Researcher: The target is a PPC domain-containing protein from Bdellovibrionota, possibly just one domain of it. Which site are we looking at?

Modeller: A surface of strands, flanked by a helix and loops, that mixes aromatic and charged side chains. All structures and outcomes here are computed predictions, with no assay behind them.

Researcher: The target sequence is: MMQVQKGEKGWSVRLDIDEPLFGSLEKIAFENNWKSGFIWGLGALKNCELGFYHLHQKTYDRKMFKDEAELLALTGNLAMLEGKPFFHLHAVLGGSDFKCFGGHLFMADVAVTCELFFSEQNIPASRVDNPIIGLKHLDFCGIK

The starting antibody Fv, numbered sequentially along each chain, is: VH: DVQLQESGPGLVKPSQSLSLTCTVTGYVVFSIIEYNWIRQFPGNKLEWMGYIEPEGAKQYNPSLKSRISITRDTSKNQFFLQLNSVTTEDTATYYCAITQGYDQYWGQGTLVTVSA VL: DIVLTQSPTIMSVSPGEKVTLTCSASSSVDDSYMYWYQQKPGSSPKVWIYSASKLASGVPARFSGSGSGTSYSLTISSMEAEDAASYFCLQRDNGKSTFGGGTKLELK

Co-folded model of the target and the binder:
């Protein structure tokens, strides 16, 4: 069972074995009314789908890494996308051969434990179209 | 309890554009990761046409890449298919579908006939 | 392009019999991206098996999936009437999906 605790300087999160990373974070964000902020952490993940964005083609390469890997660094942010919390996450992973790999993270399950910290930002943040890059980027307009 | 509904003209003339709308309704607990269009030809063969991701990245079937456009209206929970320069070979049932984690939700499909 | 071949196009099976449906790929497919869909007449396809061997939610335990590389199978341990449907395999390569031609499974 995951554990979520609010502290003075942010939120501590432990996700447990076999829990879906994004689904768990989205549930936590919904239940605790998270709207914007920054997240980071470490642990171990499996079934990681990673991406590399090709700017010219405006497409992602995608690759699934099924095996357990050390989550050496997870970094990301939360902003509102179409009225819902959306996590934009990147990961650096370590294999059993101690080589690192990483990228944009589309999906993952917890392999052992995943230990995260979330820092709420008290400004509205959303994602809006940037036609130059073909992606929605982080936007801070709409305060008041 | 997510539901998808395709809408648009059921009849399109050759050389014109086919335009369809998918409306997503119901409560969505987890984020949608892909908004897909799929079609099924007479004879039941299925063809994945393409998708758009929530952040805007797209992927198309190479056989359609010169003719297809998938877009979203972020304010209305809708996404769209445009297929240009259609021929009678584009006659099919068109489905929209969304992906959430390992789950997929499909619309009921809409028949589009391309005929003079 | 990876081509997925499903043969036969139609298979008739008696109740209680074991069923094996096959999907052959023209080149090696990542089993993490191998799917099976079930489609009944008048309905849209449903994901039935994902990651080659994982059952989608609500799929009866009599179903299983297996395979690697270029050869994949969907197995029903004991055919039931509700299993009569068309079954399609799908593979995904760098975000691009390809369906097999399908096998219609009929109850004898």
């Amino acid at each position: 069972m995951m554990q979520v605790q609010k502290g003075e300087k942010g939120w501590s999160v432990r996700l447990d074995i076999d829990e879906p990373l994004f689904g768990s974070l989205e549930k936590i964000a919904f239940e605790n009314n998270w709207k914007s902020g920054f997240i980071w952490g470490l642990g171990a993940l499996k079934n990681c789908e990673l991406g590399f964005y090709h700017l010219h083609q405006k497409t992602y390469d995608r690759k699934m890494f099924k095996d357990e890997a050390e989550l050496l660094a997870l970094t990301g942010n939360l902003a509102m996308l179409e009225g819902k919390p959306f996590f934009h996450l990147h990961a650096v992973l370590g294999g059993s051969d101690f080589k690192c790999f990483g990228g944009h993270l589309f999906m993952a399950d917890v392999a052992v434990t995943c230990e995260l910290f979330f820092s709420e930002q008290n400004i509205p943040a959303s994602r809006v179209d940037n036609p130059i890059i073909g992606l929605k980027h982080l936007d801070f307009c709409g305060i008041k | 309890d997510v539901q998808l509904q395709e809408s648009g003209p059921g009849l399109v003339k050759p050389s014109q554009s086919l335009s369809l709308t998918c409306t997503v309704t119901g409560y969505v607990v987890f984020s949608i990761i892909e908004y897909n269009w799929i079609r099924q030809f007479p004879g039941n063969k299925l063809e994945w046409m393409g998708y758009i991701e929530p952040e805007g990245a797209k992927q198309y079937n190479p056989s359609l890449k010169s003719r297809i456009s998938i877009t979203r209206d972020t304010s209305k929970n809708q996404f769209f298919l445009q297929l240009n320069s259609v021929t009678t070979e584009d006659t099919a049932t068109y489905y929209c579908a969304i992906t959430q984690g390992y789950d997929q939700y499909w619309g009921q499909g809409t028949l589009v006939t391309v005929s003079a | 392009d990876i081509v997925l071949t499903q043969s036969p196009t139609i298979m008739s099976v008696s109740p209680g019999e074991k069923v094996t449906l096959t999907c052959s790929a023209s080149s090696s497919v990542d089993d993490s991206y191998m799917y099976w869909y079930q489609q009944k007449p008048g309905s849209s396809p449903k994901v039935w098996i994902y990651s080659a061997s994982k059952l989608a939610s609500g799929v009866p335990a009599r179903f299983s999936g297996s395979g690697s590389g270029t050869s994949y199978s969907l197995t029903i341990s004991s055919m039931e009437a509700e299993d009569a449907a068309s079954y399609f395999c799908l593979q995904r390569d760098n975000g691009k999906s390809t369906f097999g031609g399908g096998t219609k499974l009929e109850l004898k």

What does light S32A do?

Modeller: Light S32 rests against the target's M64 and K66. The mutant ranks about the same and is not kept. Alanine touches both residues too, so the hydroxyl seems dispensable.

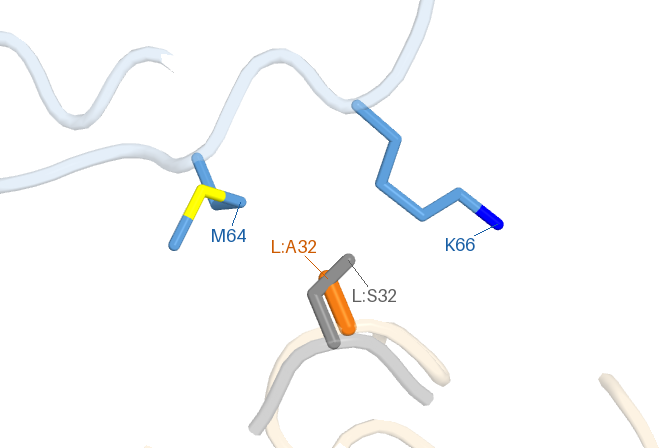
Light S32A beside the target's M64 and K66, with the old side chain gray, the new one orange and target residues blue. The close-ups each come from a single predicted structure, whose polar contacts are dashed; the text goes by what most predictions agree on, which may be fewer bonds.

Researcher: And heavy Y27T?

Modeller: The tyrosine lies against the target's F30. The calculation has no real preference, so the starting design stays. Threonine makes no lasting contact, suggesting that the aromatic pairing contributes little.

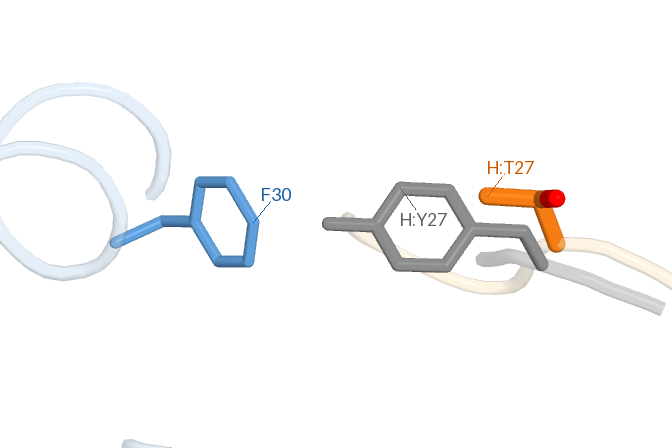
Heavy Y27T near the target's F30.

Researcher: What about adding a side chain with heavy G56S?

Modeller: The glycine only grazes the target's G134 and L135. This trial scores level with the start and is set aside. Serine hydrogen-bonds to the target's D129 and meets L135, but these added contacts bring no evident benefit.

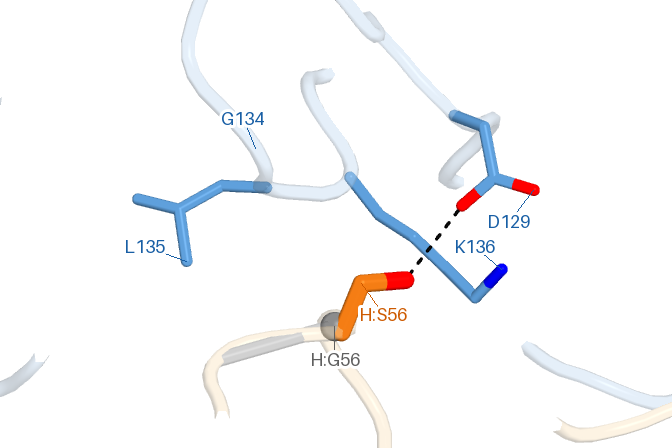
Heavy G56S with the target's D129, G134, L135 and K136.

Researcher: How does heavy E34D fare?

Modeller: Heavy E34 forms a salt bridge with the target's R62. The mutant ranks better and becomes the current lead. Aspartate keeps that bridge, so the contacts don't explain the gain. Perhaps the shorter side chain holds its charge in place with less flexibility to lose.

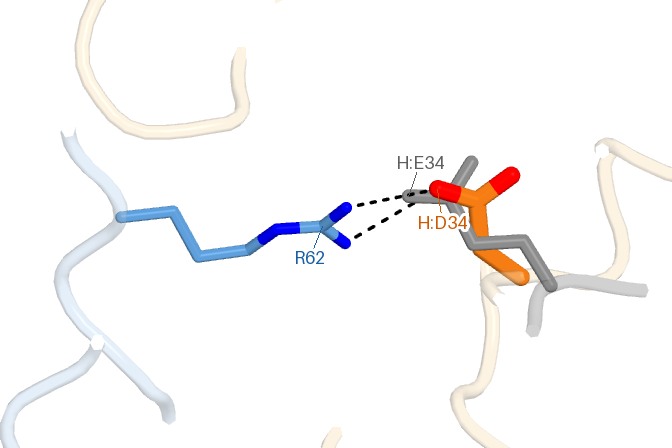
Heavy E34D with the target's R62.

Researcher: And heavy I32Q on top of that?

Modeller: The isoleucine has no consistent contact with the target. The mutation is predicted to improve binding, so it joins heavy E34D in the current lead. Glutamine lies against the target's F22, and heavy V29 now reaches the helix at F22, G23 and E26. Meanwhile heavy F30 leaves the target's G23, heavy E53 leaves F106, and heavy V28 loses a backbone hydrogen bond to K84. The benefit may come from the whole loop resettling.

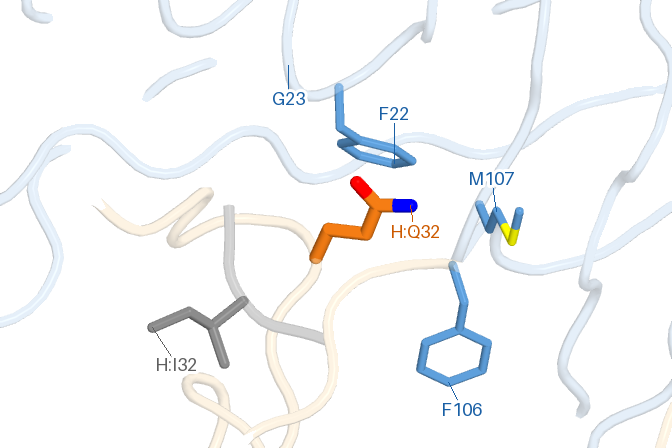
Heavy I32Q with the target's F22, G23, F106 and M107, the earlier binder overlaid on the mutant's pose.

Researcher: What happens with heavy Q32W?

Modeller: Glutamine's partner is the target's F22. Tryptophan scores below the current lead, so glutamine stays. The ring touches the target's F22, F86, H88, H104 and F106, and there is a hydrogen bond to the F87 backbone. But heavy S31 no longer rests against F87, and heavy T74 loses a hydrogen bond to the target's E82 and contact with K84. The bulk probably displaces useful neighbours.

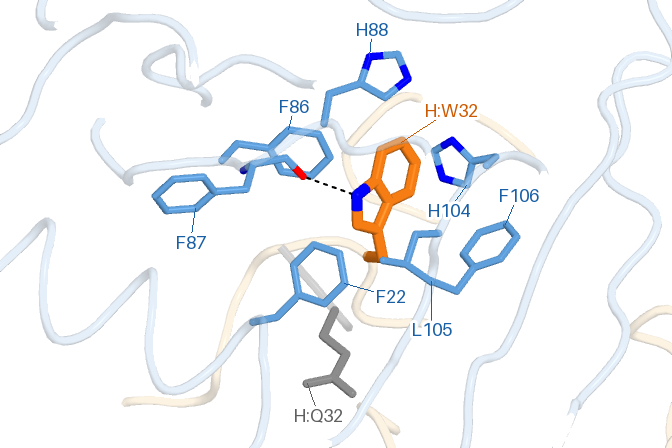
Heavy Q32W among the target's F22, F86, F87, H88, H104, L105 and F106.

Researcher: What about heavy Y102K, in CDR-H3?

Modeller: The tyrosine hydrogen-bonds to the target's N47 and sits against it and M107. The ranking hardly moves, and the mutation is dropped. Lysine still touches both and forms a salt bridge with the target's D109, which may merely offset the lost hydrogen bond and ring.

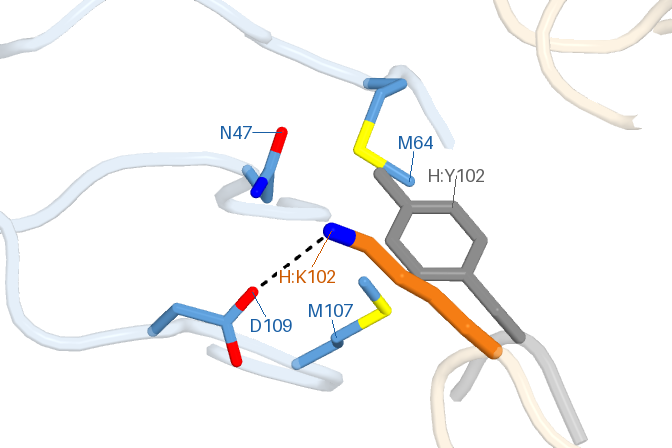
Heavy Y102K with the target's N47, M64, M107 and D109.

Researcher: And heavy Y27F?

Modeller: In the current lead, this tyrosine just brushes the target's E26 and K27. Predicted binding is essentially unchanged, so tyrosine remains. Like threonine earlier, phenylalanine finds no stable partner, which suggests a peripheral position.

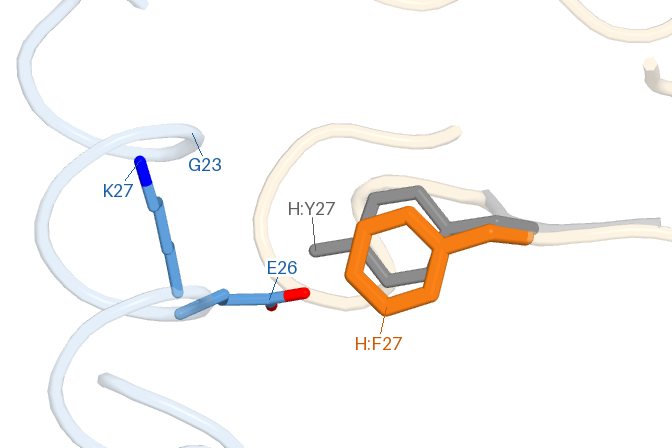
Heavy Y27F near the target's G23, E26 and K27.

Researcher: How about light N94H?

Modeller: The asparagine contacts the target's D61 and hydrogen-bonds to the backbone of R62. Histidine ranks alongside it and is not adopted. It keeps the D61 contact without the hydrogen bond. Heavy Q59 gains one to the target's Y60 backbone, possibly compensating.

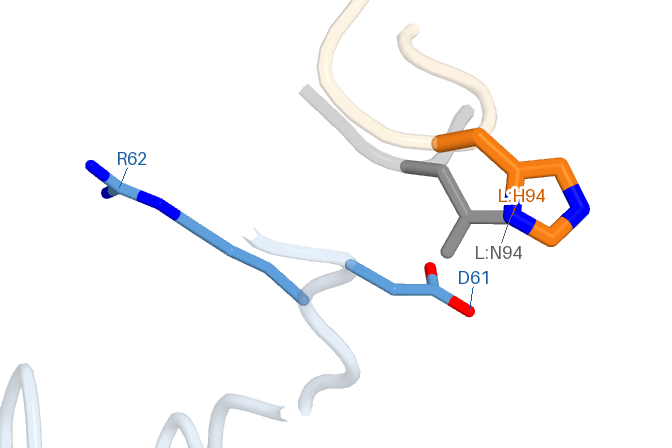
Light N94H with the target's D61 and R62.

Researcher: What does heavy Y102Q do?

Modeller: It replaces the tyrosine that meets the target's N47 and M107. The two designs score alike, and the current lead stands. Glutamine only skims M107, although heavy Q32 now reaches that residue. Together with the lysine result, this suggests the ring is not essential.

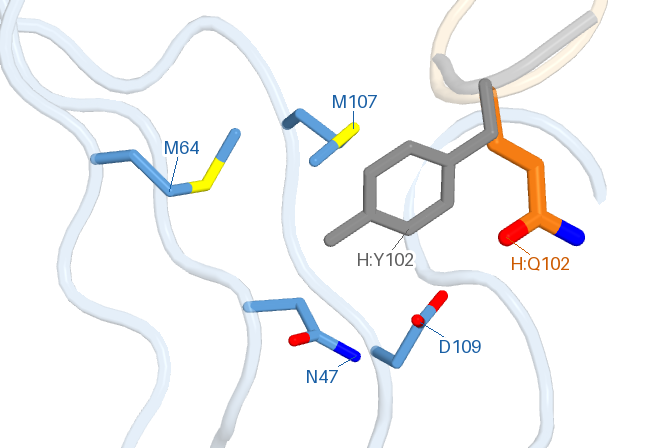
Heavy Y102Q with the target's N47, M64, M107 and D109.

Researcher: And heavy F30K?

Modeller: The phenylalanine nestles against the target's L81, K84 and F86, while its backbone hydrogen-bonds to E26. The calculation disfavors lysine, so it is discarded. Lysine has only faint contact with E26 and F86, and framework residues heavy T74 and N77 lose hydrogen bonds to the target's E82 and K84, respectively. Despite new contacts elsewhere, a charged chain seems a poor substitute on this largely nonpolar patch.

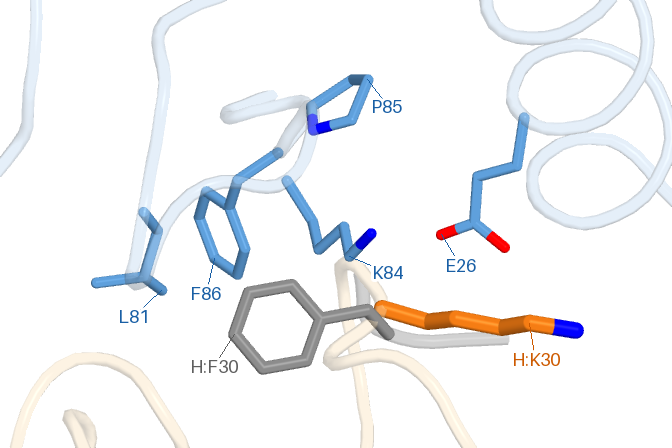
Heavy F30K with the target's E26, L81, K84, P85 and F86.

Researcher: What about light D31T?

Modeller: The aspartate makes a salt bridge with the target's K66. Threonine is neither favored nor disfavored, and aspartate stays. A hydrogen bond to K66 replaces the bridge, so a neutral polar partner apparently suffices.

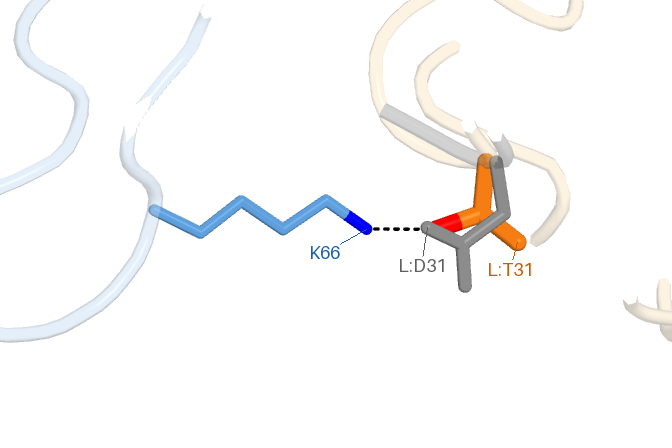
Light D31T with the target's K66.

Researcher: How does light S32A fare in the current lead?

Modeller: Serine still sits against the target's M64 and K66. The mutation again scores about even and is left out. Alanine preserves both contacts, so either small residue appears to fit.

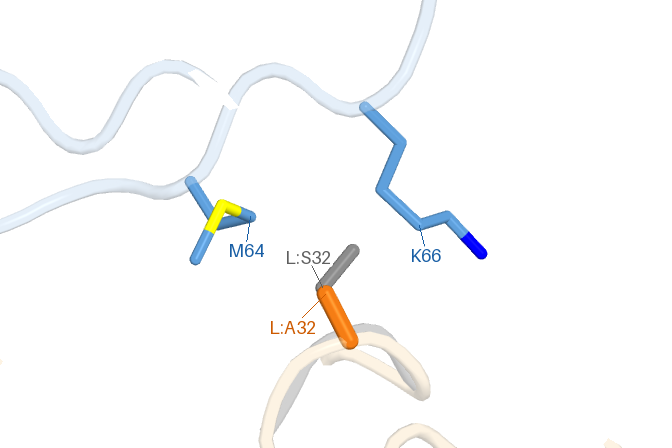
Light S32A with the target's M64 and K66.

Researcher: And the charge reversal heavy E55R?

Modeller: The glutamate forms a salt bridge with the target's R127, touches F86 and makes a backbone-to-backbone hydrogen bond with K136. The mutant is predicted to bind more tightly and takes over as the current lead. Arginine keeps the backbone bond and F86 contact, hydrogen-bonds to the target's Y60 and H104, and lies against H88 and R127. Its long reach and flat, hydrogen-donating tip plausibly suit these aromatic surroundings enough to outweigh the lost bridge.

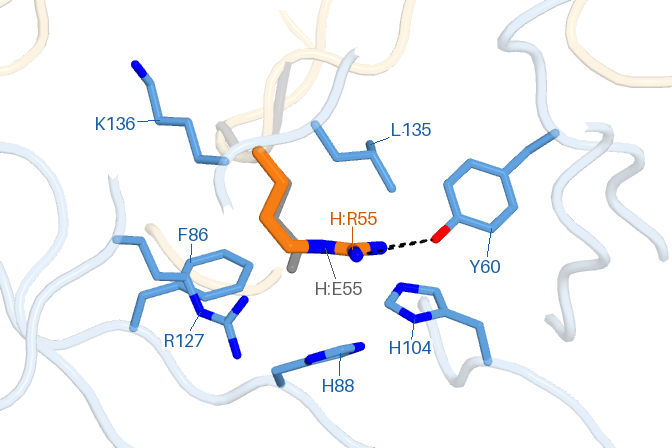
Heavy E55R with the target's Y60, F86, H88, H104, R127, L135 and K136.

Researcher: What about heavy S31K?

Modeller: The serine tucks against the target's F22, E26, F86 and F87. It hydrogen-bonds to E26 through both side chain and backbone, and also to the F87 backbone. Lysine ranks worse and is not kept. It touches the target's E26, K84 and F86 but loses those hydrogen bonds. Heavy V29 also leaves the target's F22 and G23, and heavy F30 loses its backbone bond to E26. Lysine is probably too long here, even with an acid nearby.

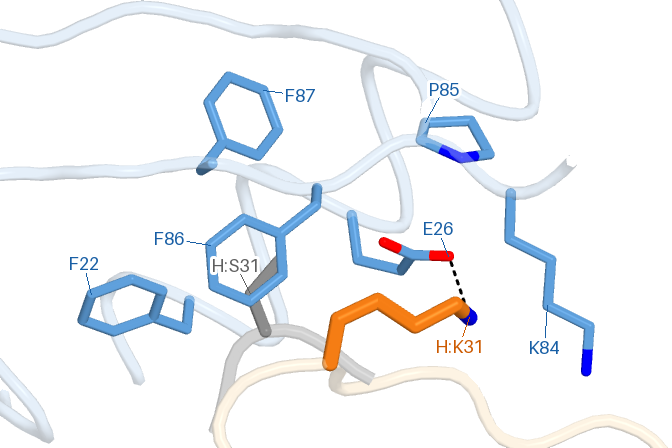
Heavy S31K with the target's F22, E26, K84, P85, F86 and F87.

Researcher: Which design is best overall?

Modeller: The one carrying heavy I32Q, E34D and E55R. It ranks far above the start, with a confidently predicted interface. Its sequence is: VH: DVQLQESGPGLVKPSQSLSLTCTVTGYVVFSQIDYNWIRQFPGNKLEWMGYIEPRGAKQYNPSLKSRISITRDTSKNQFFLQLNSVTTEDTATYYCAITQGYDQYWGQGTLVTVSA VL: DIVLTQSPTIMSVSPGEKVTLTCSASSSVDDSYMYWYQQKPGSSPKVWIYSASKLASGVPARFSGSGSGTSYSLTISSMEAEDAASYFCLQRDNGKSTFGGGTKLELK

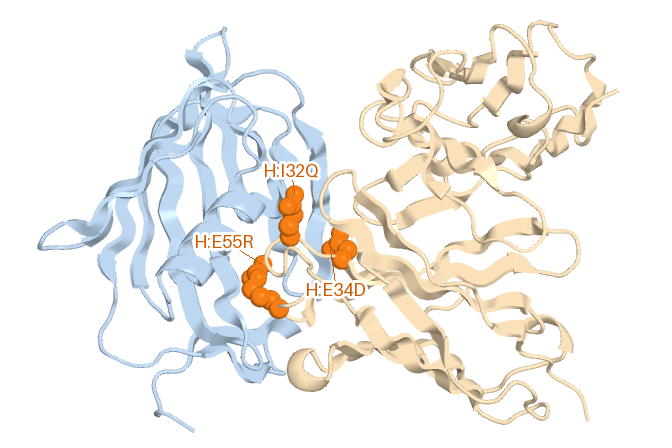
The final complex, with the target pale blue, the binder pale orange and the side chains that differ from the start as orange spheres.

Researcher: So what does this target want from a binder?

Modeller: The predictions favor a heavy CDR-H1 fitted closely to it: hydrophobic heavy F30 against the target's L81 and F86, small, polar heavy S31 bonding to E26 and F87, and glutamine at heavy 32 beside F22. They prefer a short acid at heavy 34 for the target's R62, and arginine at heavy 55 reaching Y60 and H104.

Heavy T74 and N77 at the target's E82 and K84, and light Y33 at E49 and M64, also contribute contacts, though none is mutated here. Heavy 27, 56 and 102 and light 31, 32 and 94 tolerate the substitutions tried, without gain. The calculation argues against lysine at heavy 30 or 31, and against tryptophan at heavy 32, whose extra contacts appear to come at its neighbours' expense.